# Substitutions in a minibinder against a Francisellaceae PIN domain-containing protein

The target was a PIN domain-containing protein from Francisellaceae.

Target sequence: MLRKPIILDTCAIAYLFLSDELDTKHQVSDGLLSYIENHGAVILSISFAELECLTRKSYNSLSSLDVNELYSELSKIFEIVDIDTDLWLEAVRLEWDHKDPADRLIVAYAKYYNYPIATSDLKIKSYYSNTII

Starting binder sequence: SELARAIRERDEKKLVDILVSLIKEGRKEDFRRVVRRIWSEASPVLAIRLLFKAKRKGFAKEVSEEYKKARR

Here is the predicted structure of the unmutated complex.
């Protein structure tokens, strides 16, 4: 059976690598950790843009995050996918009324490759059921 | 032996405490050795999780610097 990596949405990245031990409500499942270690993960580059935007909000616990360091470390072990025009057009063309561009890009990529998505987003889960978190 | 057990059990709280203690004590080479050991004996994913957890405990600049040296 061909092994398929899992696509990490921005929240999954935060839960996996940026969650404080003292904030137990942001823990990831052992199932997700095992899946990543056995099959790998993929991250669309837009997720790093989203993380950078989050660090710029004064009320956010991620304000001290070094996004370049996170990108550098994750790119050593995961594929970072750049967004090309074909993917943008597929994302826009999805028959889905959810307007978030990052979510649409992630779902479009996942549908093309039939990859699972690591997400807790209910709108993604209702549209694309192949999810793990 | 305490370190070996923590790596084998993937005891993140203990591993973060060990890494932070080594920085506090100025034991930079020991810190780098432990990072490499976690990376090879447990997983790269765990090592990266511990990097960011350790940085949140304080000494963020020193932790980042020594982690980068361990990974070169």

All structures and outcomes here were computed, with each verdict resting on how a predicted interface scored rather than on an experiment.

## Mutant 1

The substitutions R10->N, W39->Y and K55->N made the binder far inferior by the score to the parent sequence, initially the starting design. Binder R10, in a loop, had formed a salt bridge with target E37, which N10 lost. In helix 4, N55 replaced a salt bridge to target E69 with a hydrogen bond, while Y39 in helix 3 only grazed target I77. Removing positive charges that faced glutamates was a plausible cause.

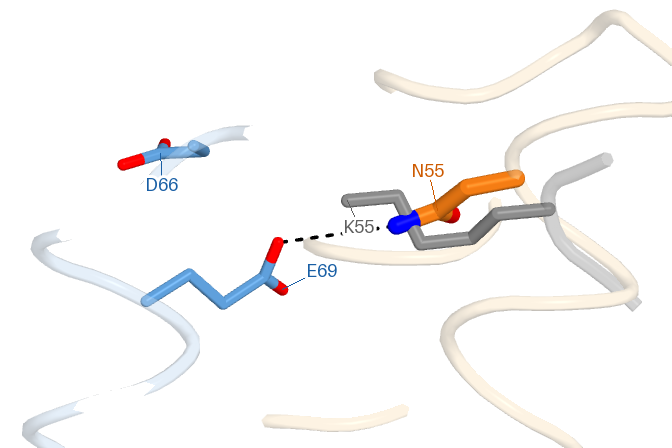
K55->N beside target D66 and E69, with the old side chain in gray, the new one in orange and target residues in blue. In every panel, a dashed line is a polar contact in that particular model; the text follows the consensus of the predictions, so the two can differ.

## Mutant 2

E12->D with F52->T was expected to hurt greatly. The ring of binder F52, in helix 4, had rested against target L18, L65, E69 and L70. The small threonine kept only L18 of these and hydrogen-bonded to the backbone of target F17, probably leaving a hydrophobic patch underfilled. Position 12 lost merely a glancing contact with target E21.

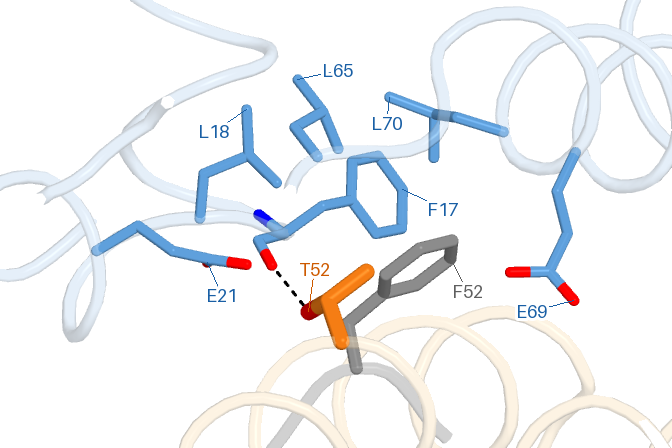
F52->T with target F17, L18, L65, E69 and L70.

## Mutant 3

Combining I48->A and F52->L gave a far inferior mutant. Binder I48, one helical turn from F52, had nestled among target F17, E73, L74 and I77. No reliable binding mode was predicted, so the new contacts were unknown, but shrinking both side chains presumably removed much of the buried surface.

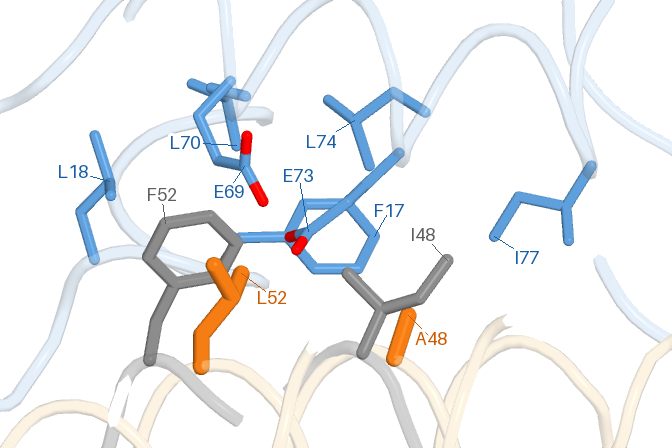
I48->A and F52->L near target F17, L18, L70, L74 and I77.

## Mutant 4

W39->M and I48->Q were together expected to hurt severely. Both original binder residues had leaned on target I77, and the mutant could not be placed with confidence. A polar amide would seem ill suited to the largely nonpolar surroundings of position 48, although loss of the tryptophan may also have mattered.

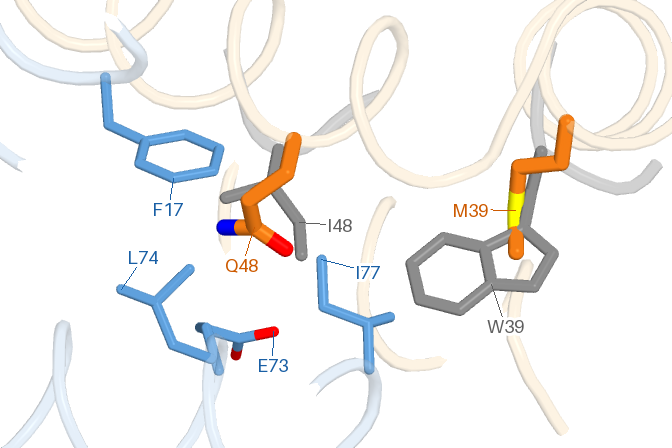
W39->M and I48->Q with target F17, E73, L74 and I77.

## Mutant 5

With R10->I, L51->Q and F52->M, the design was far inferior by the score. Binder Q51 gained a hydrogen bond to target E69, but I10 lost the bridge to target E37. The flexible M52 touched target F17 and L70, giving up L18, L65 and E69. New contacts from binder K53 and R56 around target D20 apparently did not compensate.

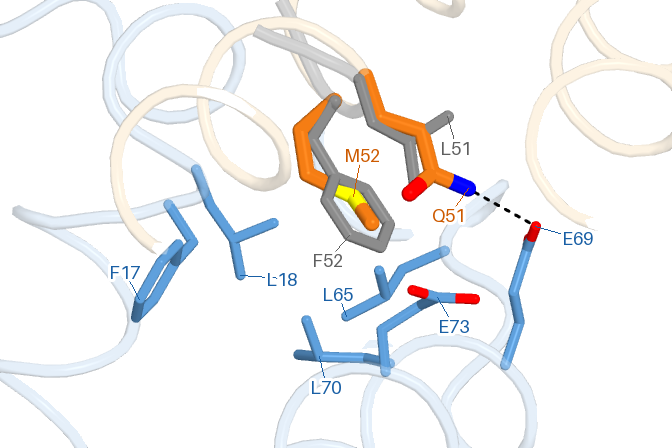
L51->Q and F52->M near target F17, L18, L65, E69 and L70.

## Mutant 6

E12->K, Y67->F and R71->Q were expected to hurt. Binder Y67, in helix 5, had lain against target E73, a contact that phenylalanine, lacking the hydroxyl, did not keep. K12 still only brushed target E21, and Q71 lost a faint contact with target K76. Elsewhere, binder R10 and S64 released target E37 and E69, so the cost may have been spread across the interface.

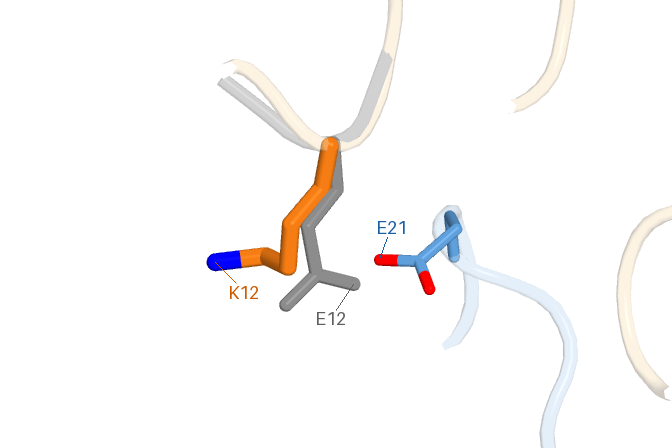
E12->K beside target E21.

## Mutant 7

K57->R with R71->I was superior by the score, and this mutant became the parent sequence. In the binder's terminal loop, R71 had hardly reached target K76, whereas I71 made a backbone hydrogen bond to it. Removing a positive charge near that lysine may have eased the approach. R57 had no lasting contact, but neighbouring K53 gained a hydrogen bond to target S19 and a salt bridge to D20, and binder R56 bonded to the D20 backbone. Neither substitution could be credited alone.

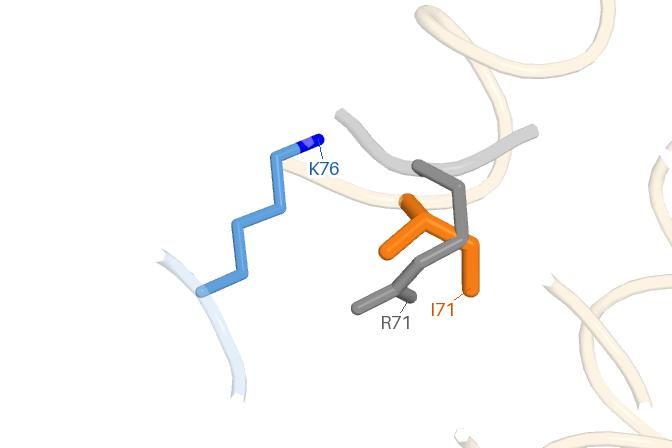
R71->I beside target K76.

## Mutant 8

R56->G and F59->D left the score essentially unchanged and were not retained. Glycine gave up the contacts of binder R56 with target D20 and E21, including the backbone hydrogen bond, while loop position 59 stayed clear of the target. The arginine's contacts therefore appeared dispensable.

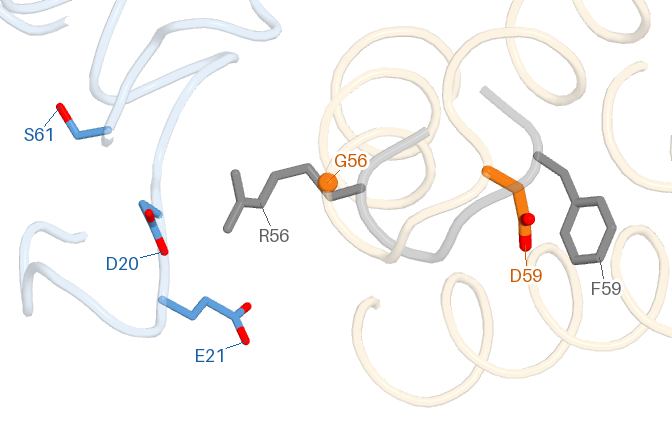
R56->G and F59->D with target D20, E21 and S61.

## Mutant 9

The mutant carrying P44->A, F52->L and R72->Y was far inferior to the parent sequence. Binder P44, at the start of helix 4, had touched target I77, and R72 had only skimmed target K76. No dependable complex emerged. As in mutant 3, leucine may have been too small to replace the ring at 52, though the proline could also have been needed.

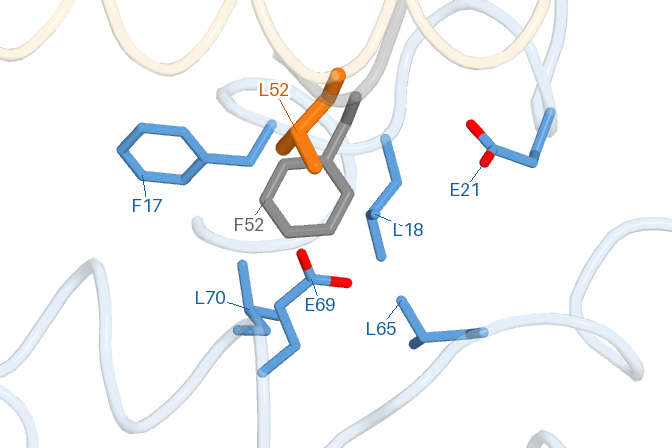
F52->L near target F17, L18, L65, E69 and L70.

## Mutant 10

R49->H, F52->L and I71->V were expected to do substantial harm. Binder R49 had lain along target F17 and hydrogen-bonded to the L16 backbone, a reach that histidine would struggle to match. Position 71 had supplied the backbone bond to target K76. The predicted placement was again unreliable, and leucine at 52 was again a suspect.

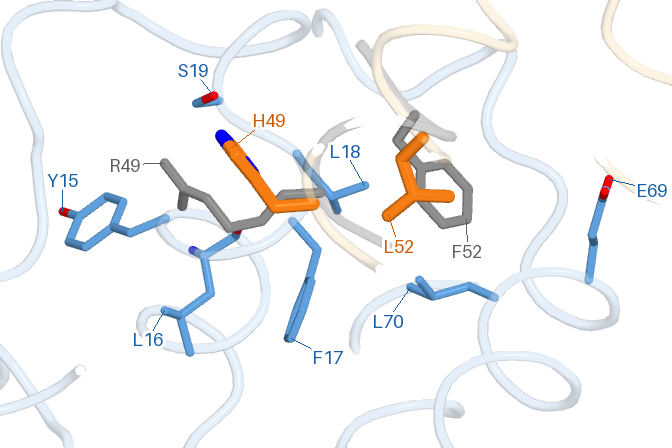
R49->H and F52->L near target L16, F17, L18 and L70.

## Mutant 11

A54->G plus K55->R proved inferior by the score. Binder R55 kept the salt bridge to target E69 but not the lysine's close packing against it. Binder I48 and F52 also lost target L74 and L65, respectively, despite some new contacts elsewhere. Position 54 did not face the target, but a glycine there may have loosened helix 4.

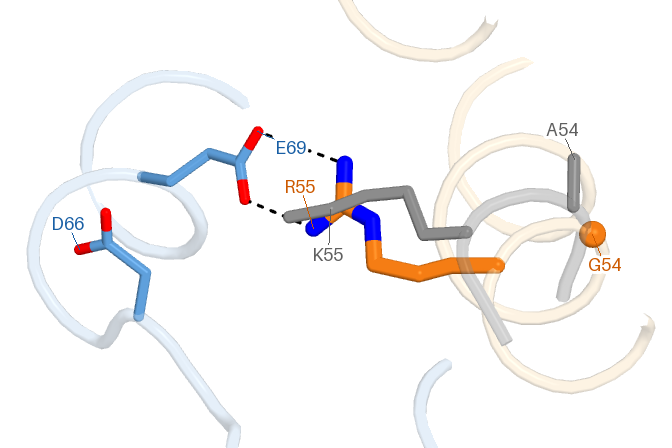
A54->G and K55->R with target D66 and E69.

## Mutant 12

A large penalty was expected from P44->V, F52->N and R56->K, which gave no trustworthy binding mode. Because binder position 56 had tolerated even glycine, the likelier causes were the polar asparagine facing the target's leucines and the loss of the proline beside target I77.

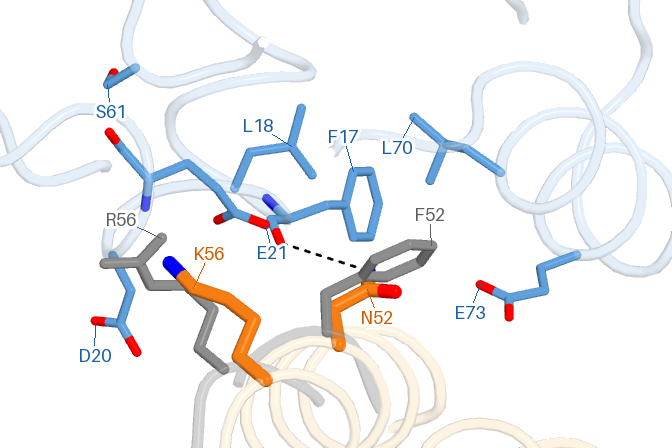
F52->N and R56->K near target F17, L18, D20, E21 and L70.

## Mutant 13

R10->N, I48->R and K55->Y produced a far inferior design. The binder adopted a different orientation, in which R48 left the patch around target F17 and L74 to form salt bridges with target D30 and E37. Y55 moved from target E69 to I77 and F78, and N10 lost target E37. The cost of burying a charge at 48 may have driven the shift.

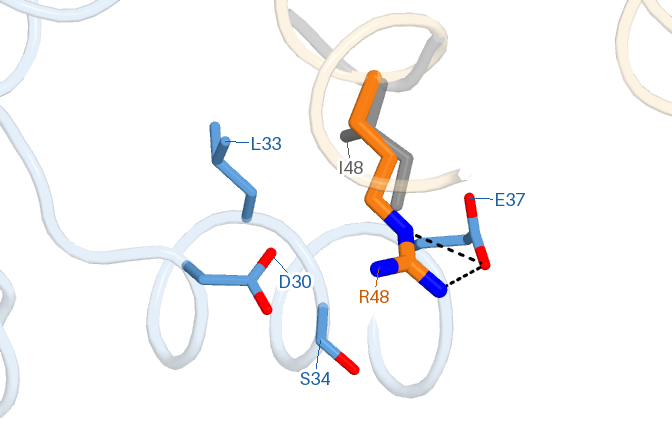
I48->R with target D30, L33, S34 and E37, showing the old binder laid onto the new pose.

## Mutant 14

V45->M with R56->N was neutral by the score, so the parent sequence stood. In helix 4, binder M45 kept target F17 and exchanged F78 for L33, I36 and E37, suggesting room for a longer nonpolar side chain. N56 let go of target D20 and E21, and binder K53 lost its bridge to D20. Gains and losses may have cancelled, or each may have been minor.

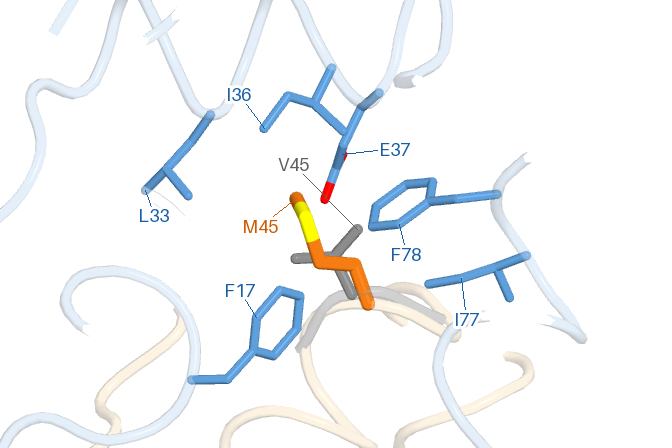
V45->M with target F17, L33, I36, E37 and F78.

## Mutant 15

Introducing S43->M, I48->W and R49->Y was expected to hurt badly. The complex was too uncertain for contacts to be assigned. Methionine could not reproduce the side-chain hydrogen bond from binder loop residue S43 to target E37, and adjacent bulky rings at 48 and 49 may have crowded target F17.

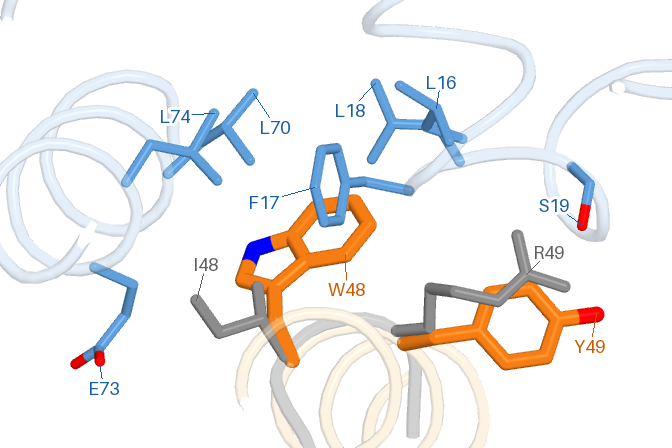
I48->W and R49->Y near target L16, F17 and L74, with the mutant laid onto the earlier design's pose.

## Mutant 16

K13->E, V16->A and L46->M were expected to help, and were carried forward as the new parent sequence. None of these binder positions had been in steady contact with the target, and E13 in helix 2 now lay near the like-charged target D20. Binder R57 gained a salt bridge to D20, while K53 lost its hydrogen bond to target S19. The contacts did not clearly explain the improvement.

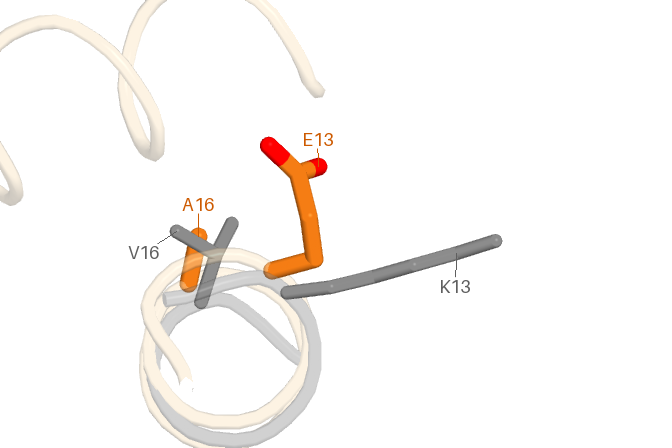
K13->E and V16->A, with no target residue close enough to be drawn.

## Mutant 17

F52->W paired with R72->Y was far inferior by the score. Binder W52 kept target L18, L65 and L70 and added E69, while Y72 hydrogen-bonded to target S72 and E73 and leaned on K76. However, binder K55 lost its packing against target E69, and I71 lost its backbone bond to K76. The larger rings may have displaced their neighbours, but the contacts hardly accounted for so large a drop.

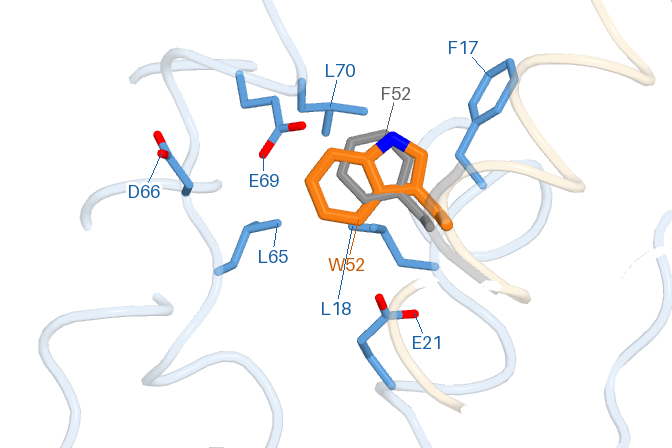
F52->W with target L18, L65, E69 and L70.

## Mutant 18

K14->A, V34->A and R56->G were expected to make little difference and were not kept. Binder positions 14 and 34 lay off the interface. G56 again lost target D20 and E21, while binder K53 settled against D20, supporting the view that position 56 contributed little.

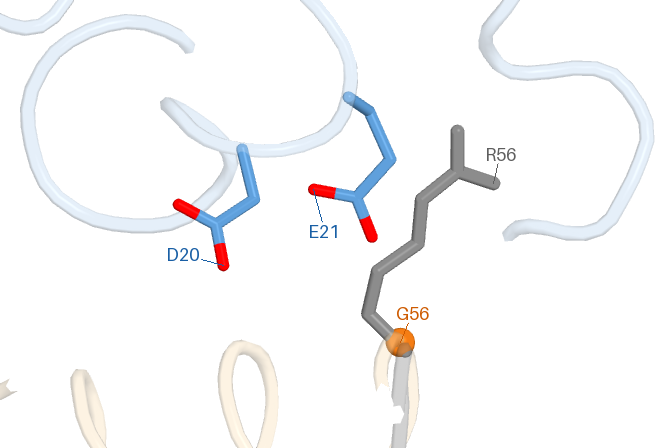
R56->G with target D20 and E21.

## Mutant 19

The set R10->H, K55->N and Y67->Q was far inferior to the parent sequence, with no credible placement on the target. The replaced binder residues had engaged target E37, E69 and E73, respectively. As in mutant 1, losing the positive charges at both 10 and 55 was a plausible cause, perhaps compounded by loss of the tyrosine.

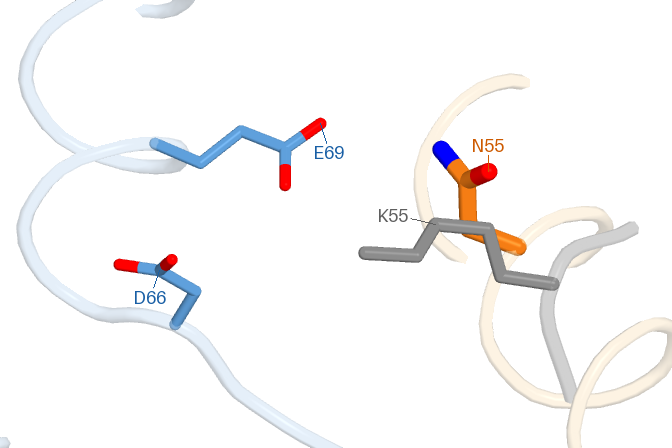
K55->N with target D66 and E69.

## Final design and what the predictions favor

The best design was mutant 16, which was superior by the score to the start and had a confidently predicted interface. It carried K13->E, V16->A, L46->M, K57->R and R71->I.

Final binder sequence: SELARAIRERDEEKLADILVSLIKEGRKEDFRRVVRRIWSEASPVMAIRLLFKAKRRGFAKEVSEEYKKAIR

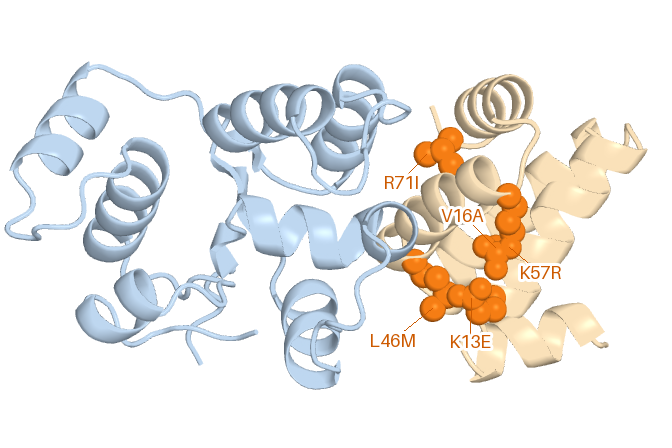
The whole final complex, with the target in pale blue, the binder in pale orange and side chains that differ from the start as orange spheres.

Every mutant combined substitutions, so preferences at single positions remained inferences. The predictions favored a hydrophobic core on binder helix 4, with isoleucine at 48 against target F17, L74 and I77, and phenylalanine at 52 against target L18, L65 and L70. Every mutant altering either position was far inferior, whether the replacement was smaller, larger or polar. Binder W39, P44 and R49 flanked this core and were best left intact, whereas position 45 accepted valine or methionine.

Around the core, the predictions favored partners for the target's acidic residues: binder R10 and S43 for E37, K55 for E69, and Y67 against E73. Binder K53 and R57 paired with target D20, although the K53 bridge could be lost at little cost, and position 56 tolerated glycine or asparagine. An uncharged isoleucine at 71 appeared to suit the approach to target K76. The changes to avoid were resizing or adding polarity to the core, removing the charges at 10 and 55, and possibly placing glycine at 54.